# Variants of a minibinder against a bacterial HIRAN domain-containing protein

The target is a bacterial HIRAN domain-containing protein.

Target sequence: MGSTGSGNFSDYKRNIGNADQGGDSGQDRCSKAFNSSLEEVQTCQYFTNHGIVPPIGTEVHVNFIRPRLAVTDSNGFCIGYLPTSFNYLKACMDDNFNYEGIVSSSSNNPLPFVSVDIVHI

Starting binder sequence: SEAERRARILRILEILLLNAAEEEGVDPEPAIFALMAFGFEPTSEFGDEVLRRLGPPSEEQARRYREEFVRRFSNSPDFMRIFRTARAVSAQ

Predicted complex (target, then binder):
């Protein structure tokens, strides 16, 4: 306790440290931040309601809206869906991981495009 | 409130920086200190330690750290993406 080793960035971020072997593989991927482009932006509520994509820096949240993982704004409007490679996040969310983030890139032309940076909270 | 929303966004940026630094195996301290120039308050033990050790940045220090960030990390897509997002948020 109090040692810089126990408080270093890697141990803190992973929560497990070397002494706790119980979650390195599973907890690591649930705890990892990621960047992803979103699917079906053109047809989701945000774009259809606003006529434009959200600007960079817009706060986002990950929610399960069956059968997909949706990324929404803070008002709950779907911006788009995460690719199926992130389906593992559903199990993480069932284990009480919560995911928030920000729009890291967006453009309306030639087609609506949004990418997000997501972290667990 | 607007202040609370901004604080949440800047907290996310700090977490992103810490993750990017871990992935690249680099010291995140210069990048964390540079984000203080955008008015973020540390929300992690690492960020708190940086603030405690270095103190809050003066305007001149903040400018130097922003310049150092760009120079040092210009070839890192993750850091540059995070930096551009921070600038966009701070510009409103």
């Amino acid at each position: 306790m109090g040692s810089t080793g126990s408080g270093n960035f890697s141990d803190y971020k992973r929560n497990i440290g070397n002494a706790d072997q119980g979650g390195d593989s599973g907890q690591d991927r649930c705890s990892k931040a990621f960047n992803s482009s979103l699917e079906e932006v053109q047809t989701c509520q945000y774009f259809t309601n606003h006529g434009i994509v959200p600007p960079i820096g817009t706060e986002v949240h990950v929610n399960f809206i069956r059968p997909r993982l949706a990324v929404t704004d803070s008002n709950g409007f779907c911006i788009g869906y995460l690719p199926t490679s992130f389906n593992y996040l559903k199990a993480c969310m069932d284990d009480n991981f919560n995911y928030e983030g920000i729009v890291s890139s967006s453009s309306n032309n030639p087609l609506p495009f949004v990418s997000v940076d997501i972290v667990h909270i | 409130s607007e202040a609370e929303r901004r604080a949440r966004i800047l907290r996310i940026l700090e977490i992103l920086l810490l993750n990017a630094a871990e992935e690249e195996g680099v010291d995140p301290e210069p990048a964390i200190f540079a984000l203080m120039a955008f008015g973020f308050e540390p929300t992690s033990e690492f960020g708190d330690e940086v603030l405690r050790r270095l103190g809050p940045p003066s305007e001149e220090q903040a400018r130097r750290y922003r310049e150092e960030f760009v120079r040092r990390f210009s070839n890192s897509p993750d850091f540059m993406r995070i930096f551009r997002t921070a600038r966009a948020v701070s510009a409103q």

All structures and binding outcomes here are computational estimates, not measurements.

## R81→H and V89→H

The starting binder is altered by R81→H and V89→H, both in helix 5. Its predicted grip on the target is greatly loosened. Binder R81 originally forms a salt bridge with target D117 and lies against target N35 and S104, while binder V89 only grazes target G57. Histidine, shorter and mostly uncharged, probably cannot keep that bridge, but the candidate has no reliable placement to inspect.

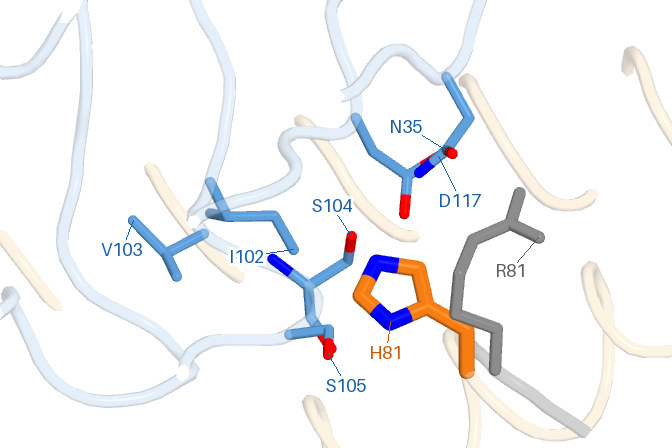
R81→H overlaid on the earlier pose near target N35, S104 and D117, with the old side chain gray, the new one orange and target residues blue. Here and below, any dashes link polar atoms that lie close in one sampled model; the text counts only contacts that most of the models share.

## L18→I and R81→N

One would expect the L18→I, R81→N candidate to bind far more weakly than the running best, still the starting design. Its position on the target is uncertain. Binder L18 in helix 1 has no stable contact to lose, so suspicion falls on replacing the arginine that pairs with target D117, although neither mutation is isolated here.

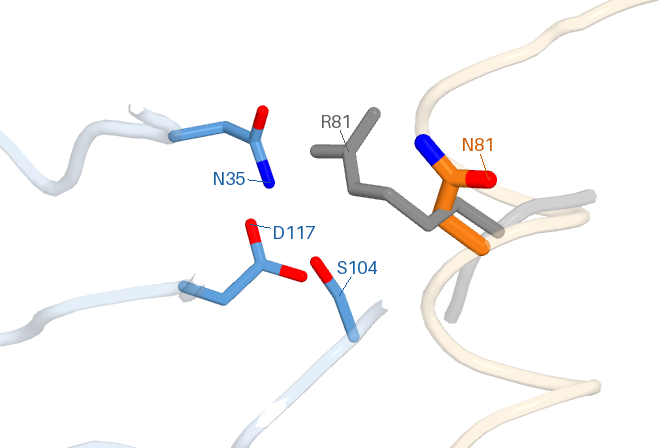
R81→N overlaid on the earlier pose, with target N35, S104 and D117.

## R11→L and T85→Y

In the prediction, R11→L with T85→Y seems to hurt binding. Binder position 11 loses a glancing contact with target I121, and the tyrosine keeps target I102 but trades target I56 for G57. The binder shifts, its R8 switches from target E59 to E100, and its I12 and L13 leave target I102. The aromatic ring may be too bulky for the threonine's site.

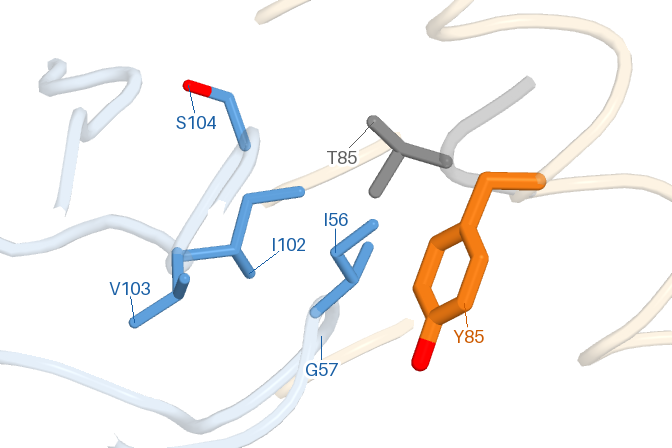
T85→Y beside target I56, G57 and I102.

## I32→V and E45→L

The pair I32→V and E45→L is predicted to be strongly affinity-enhancing, and this candidate becomes the running best. Binder position 32 in helix 2 has no lasting target contact before or after. In helix 3, binder E45 grazes target G7, whereas L45 grazes target Y12.

As the pose shifts, binder Q92 gains a hydrogen bond to the backbone of target I56, while binder L13 and L16 leave target I102. Leucine may suit an aromatic neighbor better than glutamate does, but such light contacts do not explain so large a gain.

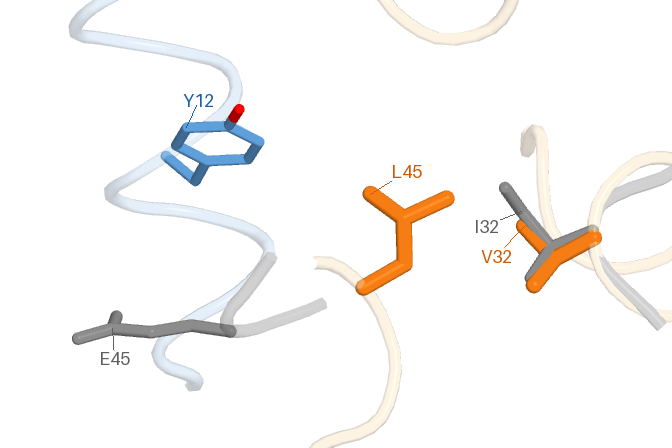
E45→L and I32→V with target Y12, the old binder overlaid on the new pose.

## D48→A

The binder is altered by D48→A in helix 3, and its modelled grip loosens. Neither side chain holds a target contact, yet the pose moves: binder T85 leaves target I102 and binder A88 leaves target I56. New contacts, including a salt bridge from binder R11 to target D11, apparently do not compensate. The effect is presumably indirect.

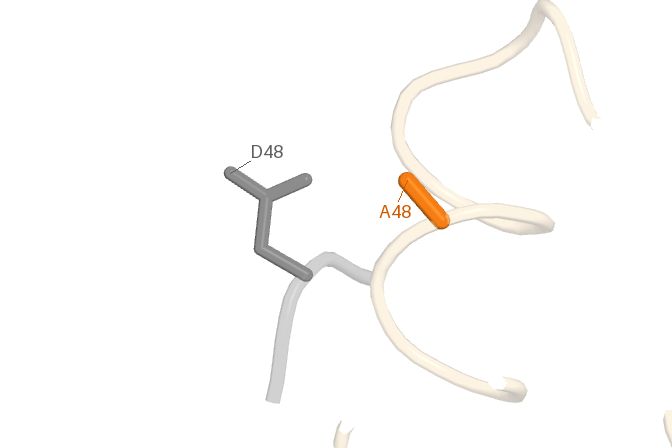
D48→A, with the old binder overlaid on the new pose.

## N19→Q and F33→L

One would expect the N19→Q, F33→L candidate to bind more tightly than the running best, and both mutations are carried forward. Binder Q19 in helix 1 still rests against target A33 and adds a hydrogen bond to its backbone, plausibly through its longer reach. Binder position 33 in helix 2 has no stable contact either way. The pose shifts, and the gain cannot be assigned to one mutation.

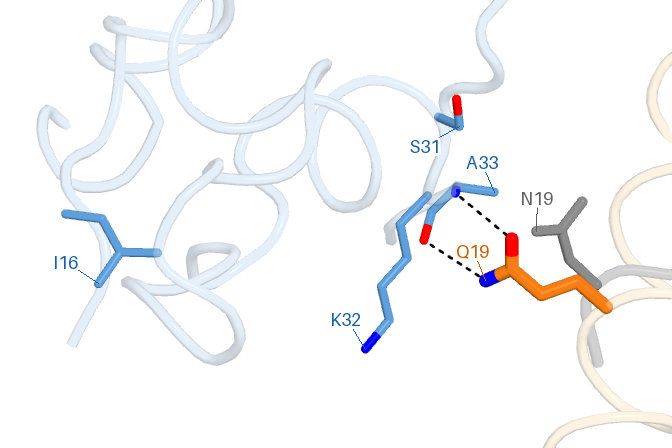
N19→Q beside target S31, K32 and A33.

## D27→P and F83→L

As modelled, D27→P with F83→L seems to hurt binding badly. The proline, in a binder loop, makes a contact with target Y12 that the aspartate lacks, while position 83 in helix 5 engages the target in neither form. A stiffened loop or altered internal packing could account for the shifted pose, but the contacts leave the loss unexplained.

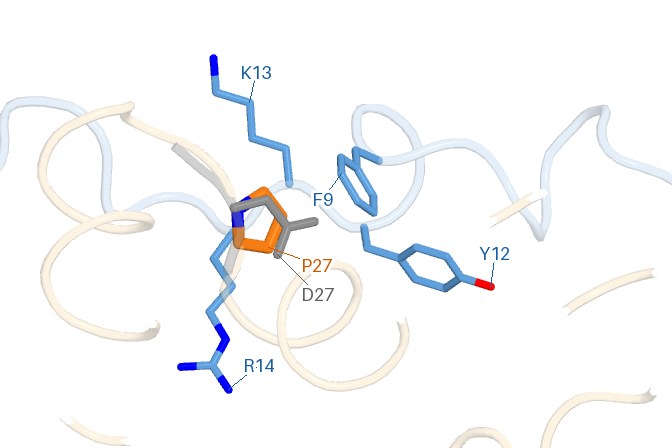
D27→P near target F9, Y12, K13 and R14, the old binder overlaid on the new pose.

## I12→R and P56→L

The combination of I12→R and P56→L is computed to be affinity-reducing. Binder I12 in helix 1 sits on target G101, I102 and V119. Arginine keeps the last two and bridges to target E100, but the pose moves and binder I9 and T85 both lose target I102. Binder loop position 56 remains without stable contacts. This nonpolar patch may prefer a compact hydrophobic side chain to a long, charged one.

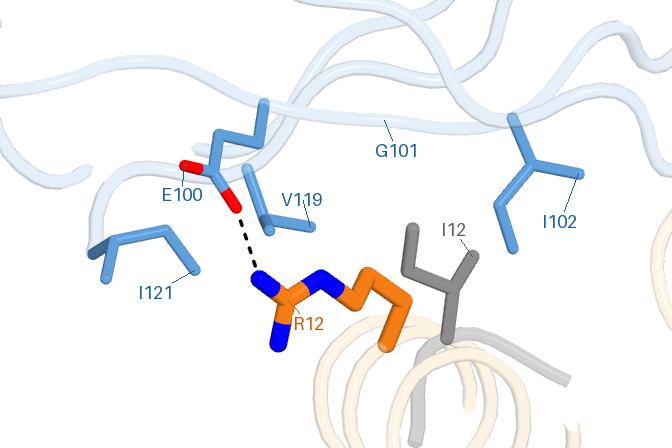
I12→R among target E100, G101, I102 and V119.

## R11→K and R81→P

The binder is altered by R11→K and R81→P. Its predicted grip is much looser, and it adopts a different pose. The lysine loses a light touch on target I121, and the proline gives up target N35, S104 and D117. Proline has neither a charge nor a backbone amide hydrogen, so it may distort helix 5 as well as remove the salt bridge.

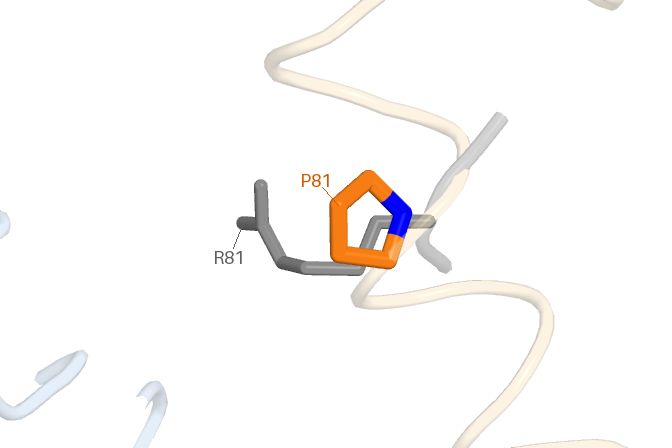
R81→P, with the old binder overlaid on the new pose.

## R11→Y and Q92→E

One would expect the R11→Y, Q92→E candidate to bind more weakly than the running best. The pose shifts, with binder position 11 losing its marginal contact with target I121 and terminal position 92 its hydrogen bond to the target I56 backbone. Glutamate lacks glutamine's side-chain hydrogen-bond donor, which may contribute.

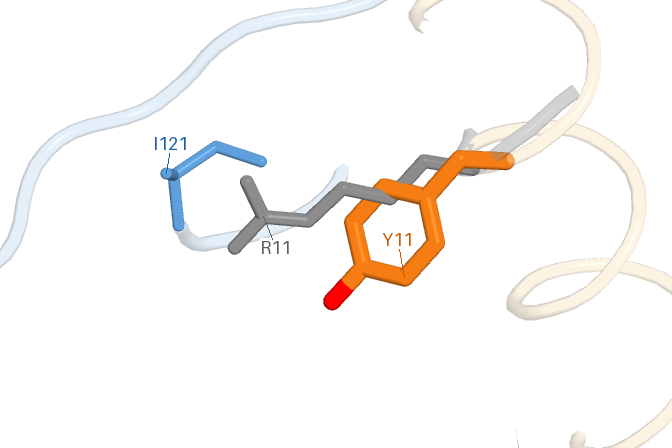
R11→Y near target I121.

## R8→I

In the prediction, R8→I seems to hurt binding severely. Binder R8 in helix 1 forms a salt bridge with target E59, and with isoleucine there the binder cannot be placed with confidence. This mutation stands alone, so the loss belongs to position 8. The likely cause is that a short, nonpolar side chain offers the glutamate no partner.

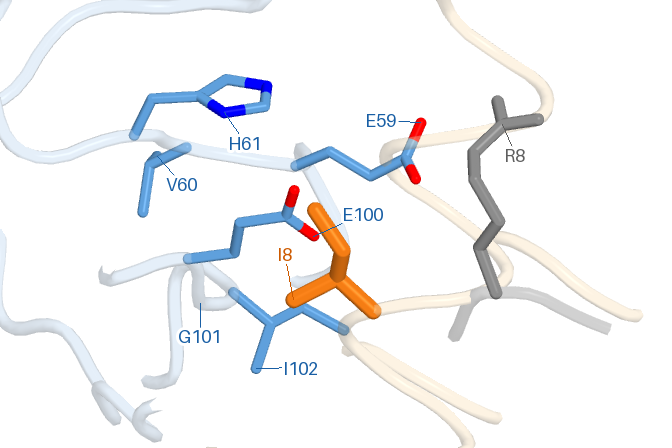
R8→I overlaid on the earlier pose, near target E59, E100 and I102.

## Q19→N and Q92→L

The pair Q19→N and Q92→L is predicted to be affinity-reducing. Binder N19 still touches target A33 but makes no hydrogen bond to it, and leucine's side chain cannot bond to the target I56 backbone. Binder I9 also leaves target E59 and I102. Any of these losses could contribute.

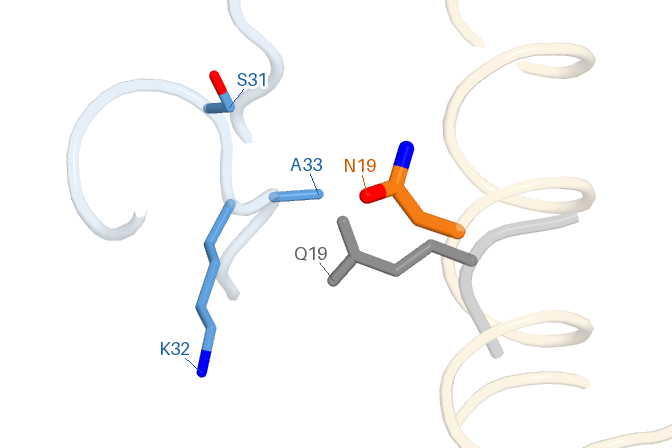
Q19→N beside target S31, K32 and A33.

## Q19→R and R81→P

The binder is altered by Q19→R and R81→P, and its computed grip loosens sharply. No dependable pose emerges. The mutations replace both the glutamine bonded to target A33 and the arginine paired with target D117. Both candidates carrying P81 fare very poorly, which implicates the proline without clearing the new arginine.

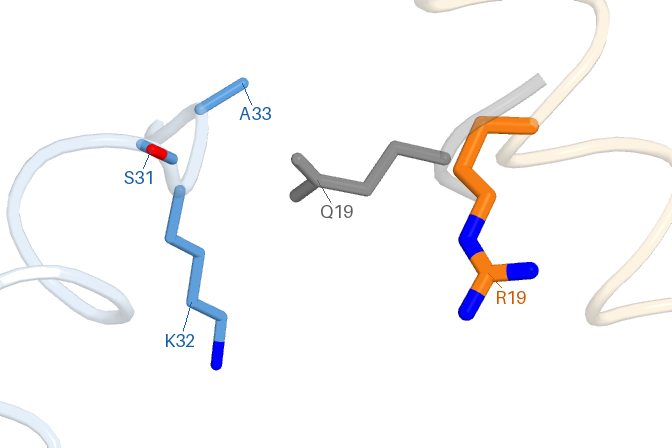
Q19→R overlaid on the earlier pose, with target S31, K32 and A33.

## L10→G

One would expect the L10→G candidate to bind more tightly than the running best, which it replaces. Binder position 10 lies in helix 1 and has no persistent target contact as either residue. Glycine usually destabilizes helices, and the contacts offer no explanation for the improvement.

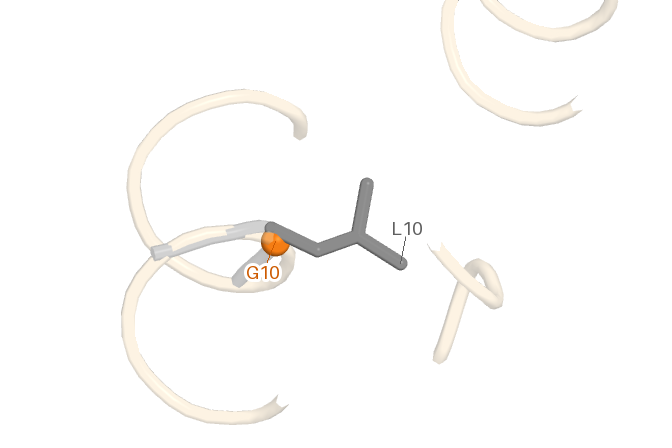
L10→G in the binder, with no target residue near enough to show.

## Q19→I and T85→K

As modelled, Q19→I with T85→K seems to hurt binding greatly, leaving no trustworthy pose. Isoleucine cannot reproduce the side-chain hydrogen bond to target A33. Lysine brings length and charge to a site where binder T85 nestles against target I56 and I102. As with tyrosine there, a large side chain may fit poorly, though neither replacement is tested alone.

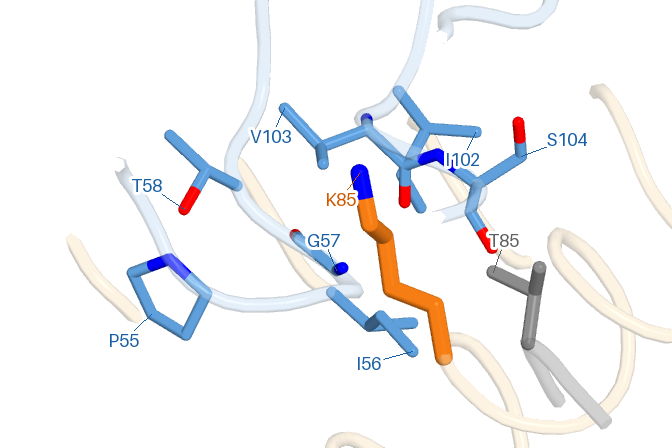
T85→K overlaid on the earlier pose, near target I56, G57 and I102.

## I15→F and Q19→S

The pair I15→F and Q19→S is predicted to be roughly affinity-neutral and is not retained. In helix 1, the phenylalanine keeps target V119 and also reaches target I121, while the serine loses the hydrogen bond and only brushes target A33 and V119. Nearby packing rearranges, with binder L13 gaining target I102 as binder I9 loses it. Gains and losses may cancel, or each may be small.

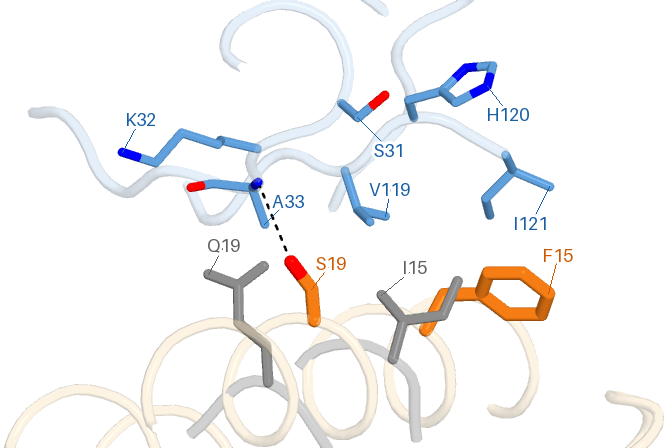
I15→F and Q19→S with target A33, V119 and I121.

## Q19→N

The binder is altered by Q19→N alone. Its predicted grip stays about as it was, and the running best keeps Q19. Asparagine still lies against target A33 without the hydrogen bond, so that bond appears to add little. This suggests that Q92→L and F33→L mattered more in their pairings with position 19, although those candidates have different backgrounds.

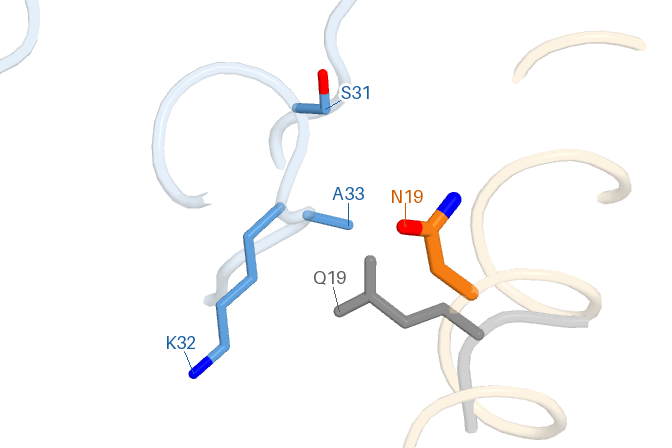
Q19→N next to target S31, K32 and A33.

## R11→K and E23→K

One would expect the R11→K, E23→K candidate to bind about as tightly as the running best, which stays unchanged. Binder R11, by now resting on target I121, gives way to a lysine that only skims it. Further along helix 1, charge reversal removes the salt bridge from binder E23 to target K32, which binder Q19 now touches. That bridge appears dispensable, or its loss is offset.

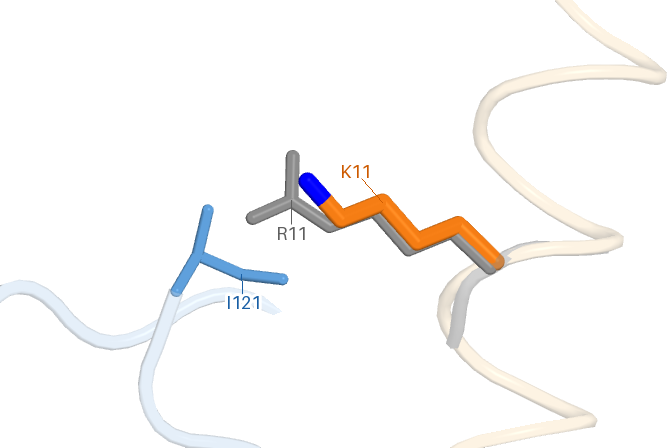
R11→K near target I121.

## R81→N

In the prediction, R81→N alone seems to hurt binding. Asparagine loses the salt bridge with target D117 and the contacts with target N35 and S104. Binder T85 also leaves target I56, while binder L13 gains target I102. The result isolates a contribution from R81, probably through both reach and charge, although the drop is smaller than in the double mutants involving this position.

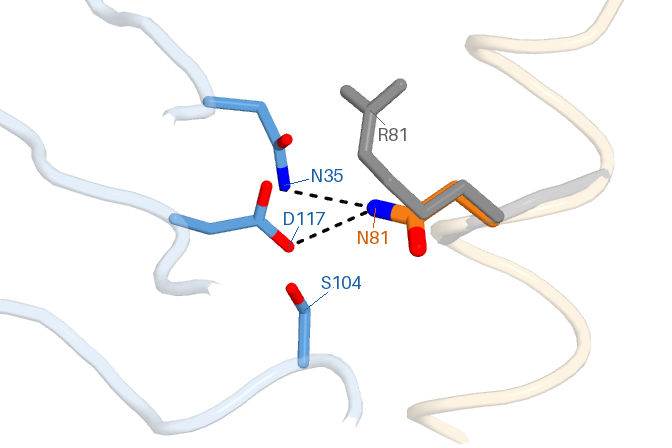
R81→N with target N35, S104 and D117, the old binder overlaid on the new pose.

## L10→G, N19→Q, I32→V, F33→L and E45→L together

The overall best design carries these five mutations. Its interface is modelled with confidence, and it is predicted to bind far better than the starting binder.

Final binder sequence: SEAERRARIGRILEILLLQAAEEEGVDPEPAVLALMAFGFEPTSLFGDEVLRRLGPPSEEQARRYREEFVRRFSNSPDFMRIFRTARAVSAQ

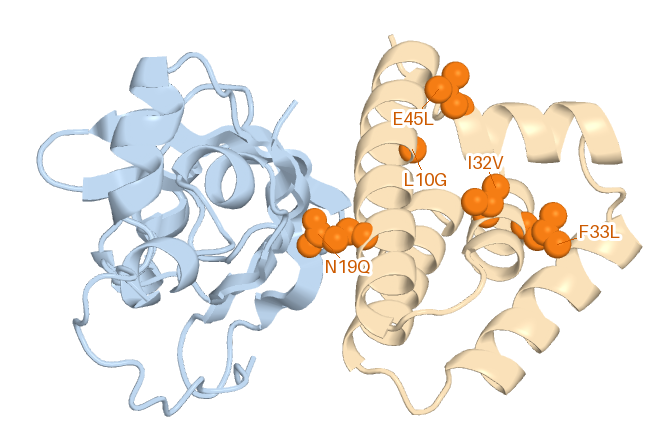
The final complex, with the target pale blue, the binder pale orange and side chains that differ from the start as orange spheres.

The predictions favor a binder whose helices 1 and 5 cover a nonpolar target surface and pair with two acidic residues. The clearest preferences, each supported by a single mutation, are arginine at binder position 8 for target E59 and at position 81 for target D117.

Hydrophobic binder residues I9, I12, I15 and L16 together cover target I102 and V119, while the small T85 and A88 meet target I56. Glutamine appears preferable at binder position 92, where it bonds to the target I56 backbone. Binder position 19 accepts glutamine or asparagine. The predictions also favor keeping binder G10, D48, the V32 and L45 pair and probably L33, for reasons the contacts do not reveal.

The changes to avoid most are those that remove R8 or R81. On the weaker evidence of paired mutations, the predictions also disfavor proline in helix 5 at position 81, side chains without a hydrogen-bond donor at position 92, and large or charged replacements at positions 12 and 85, where compact residues appear to suit target I102.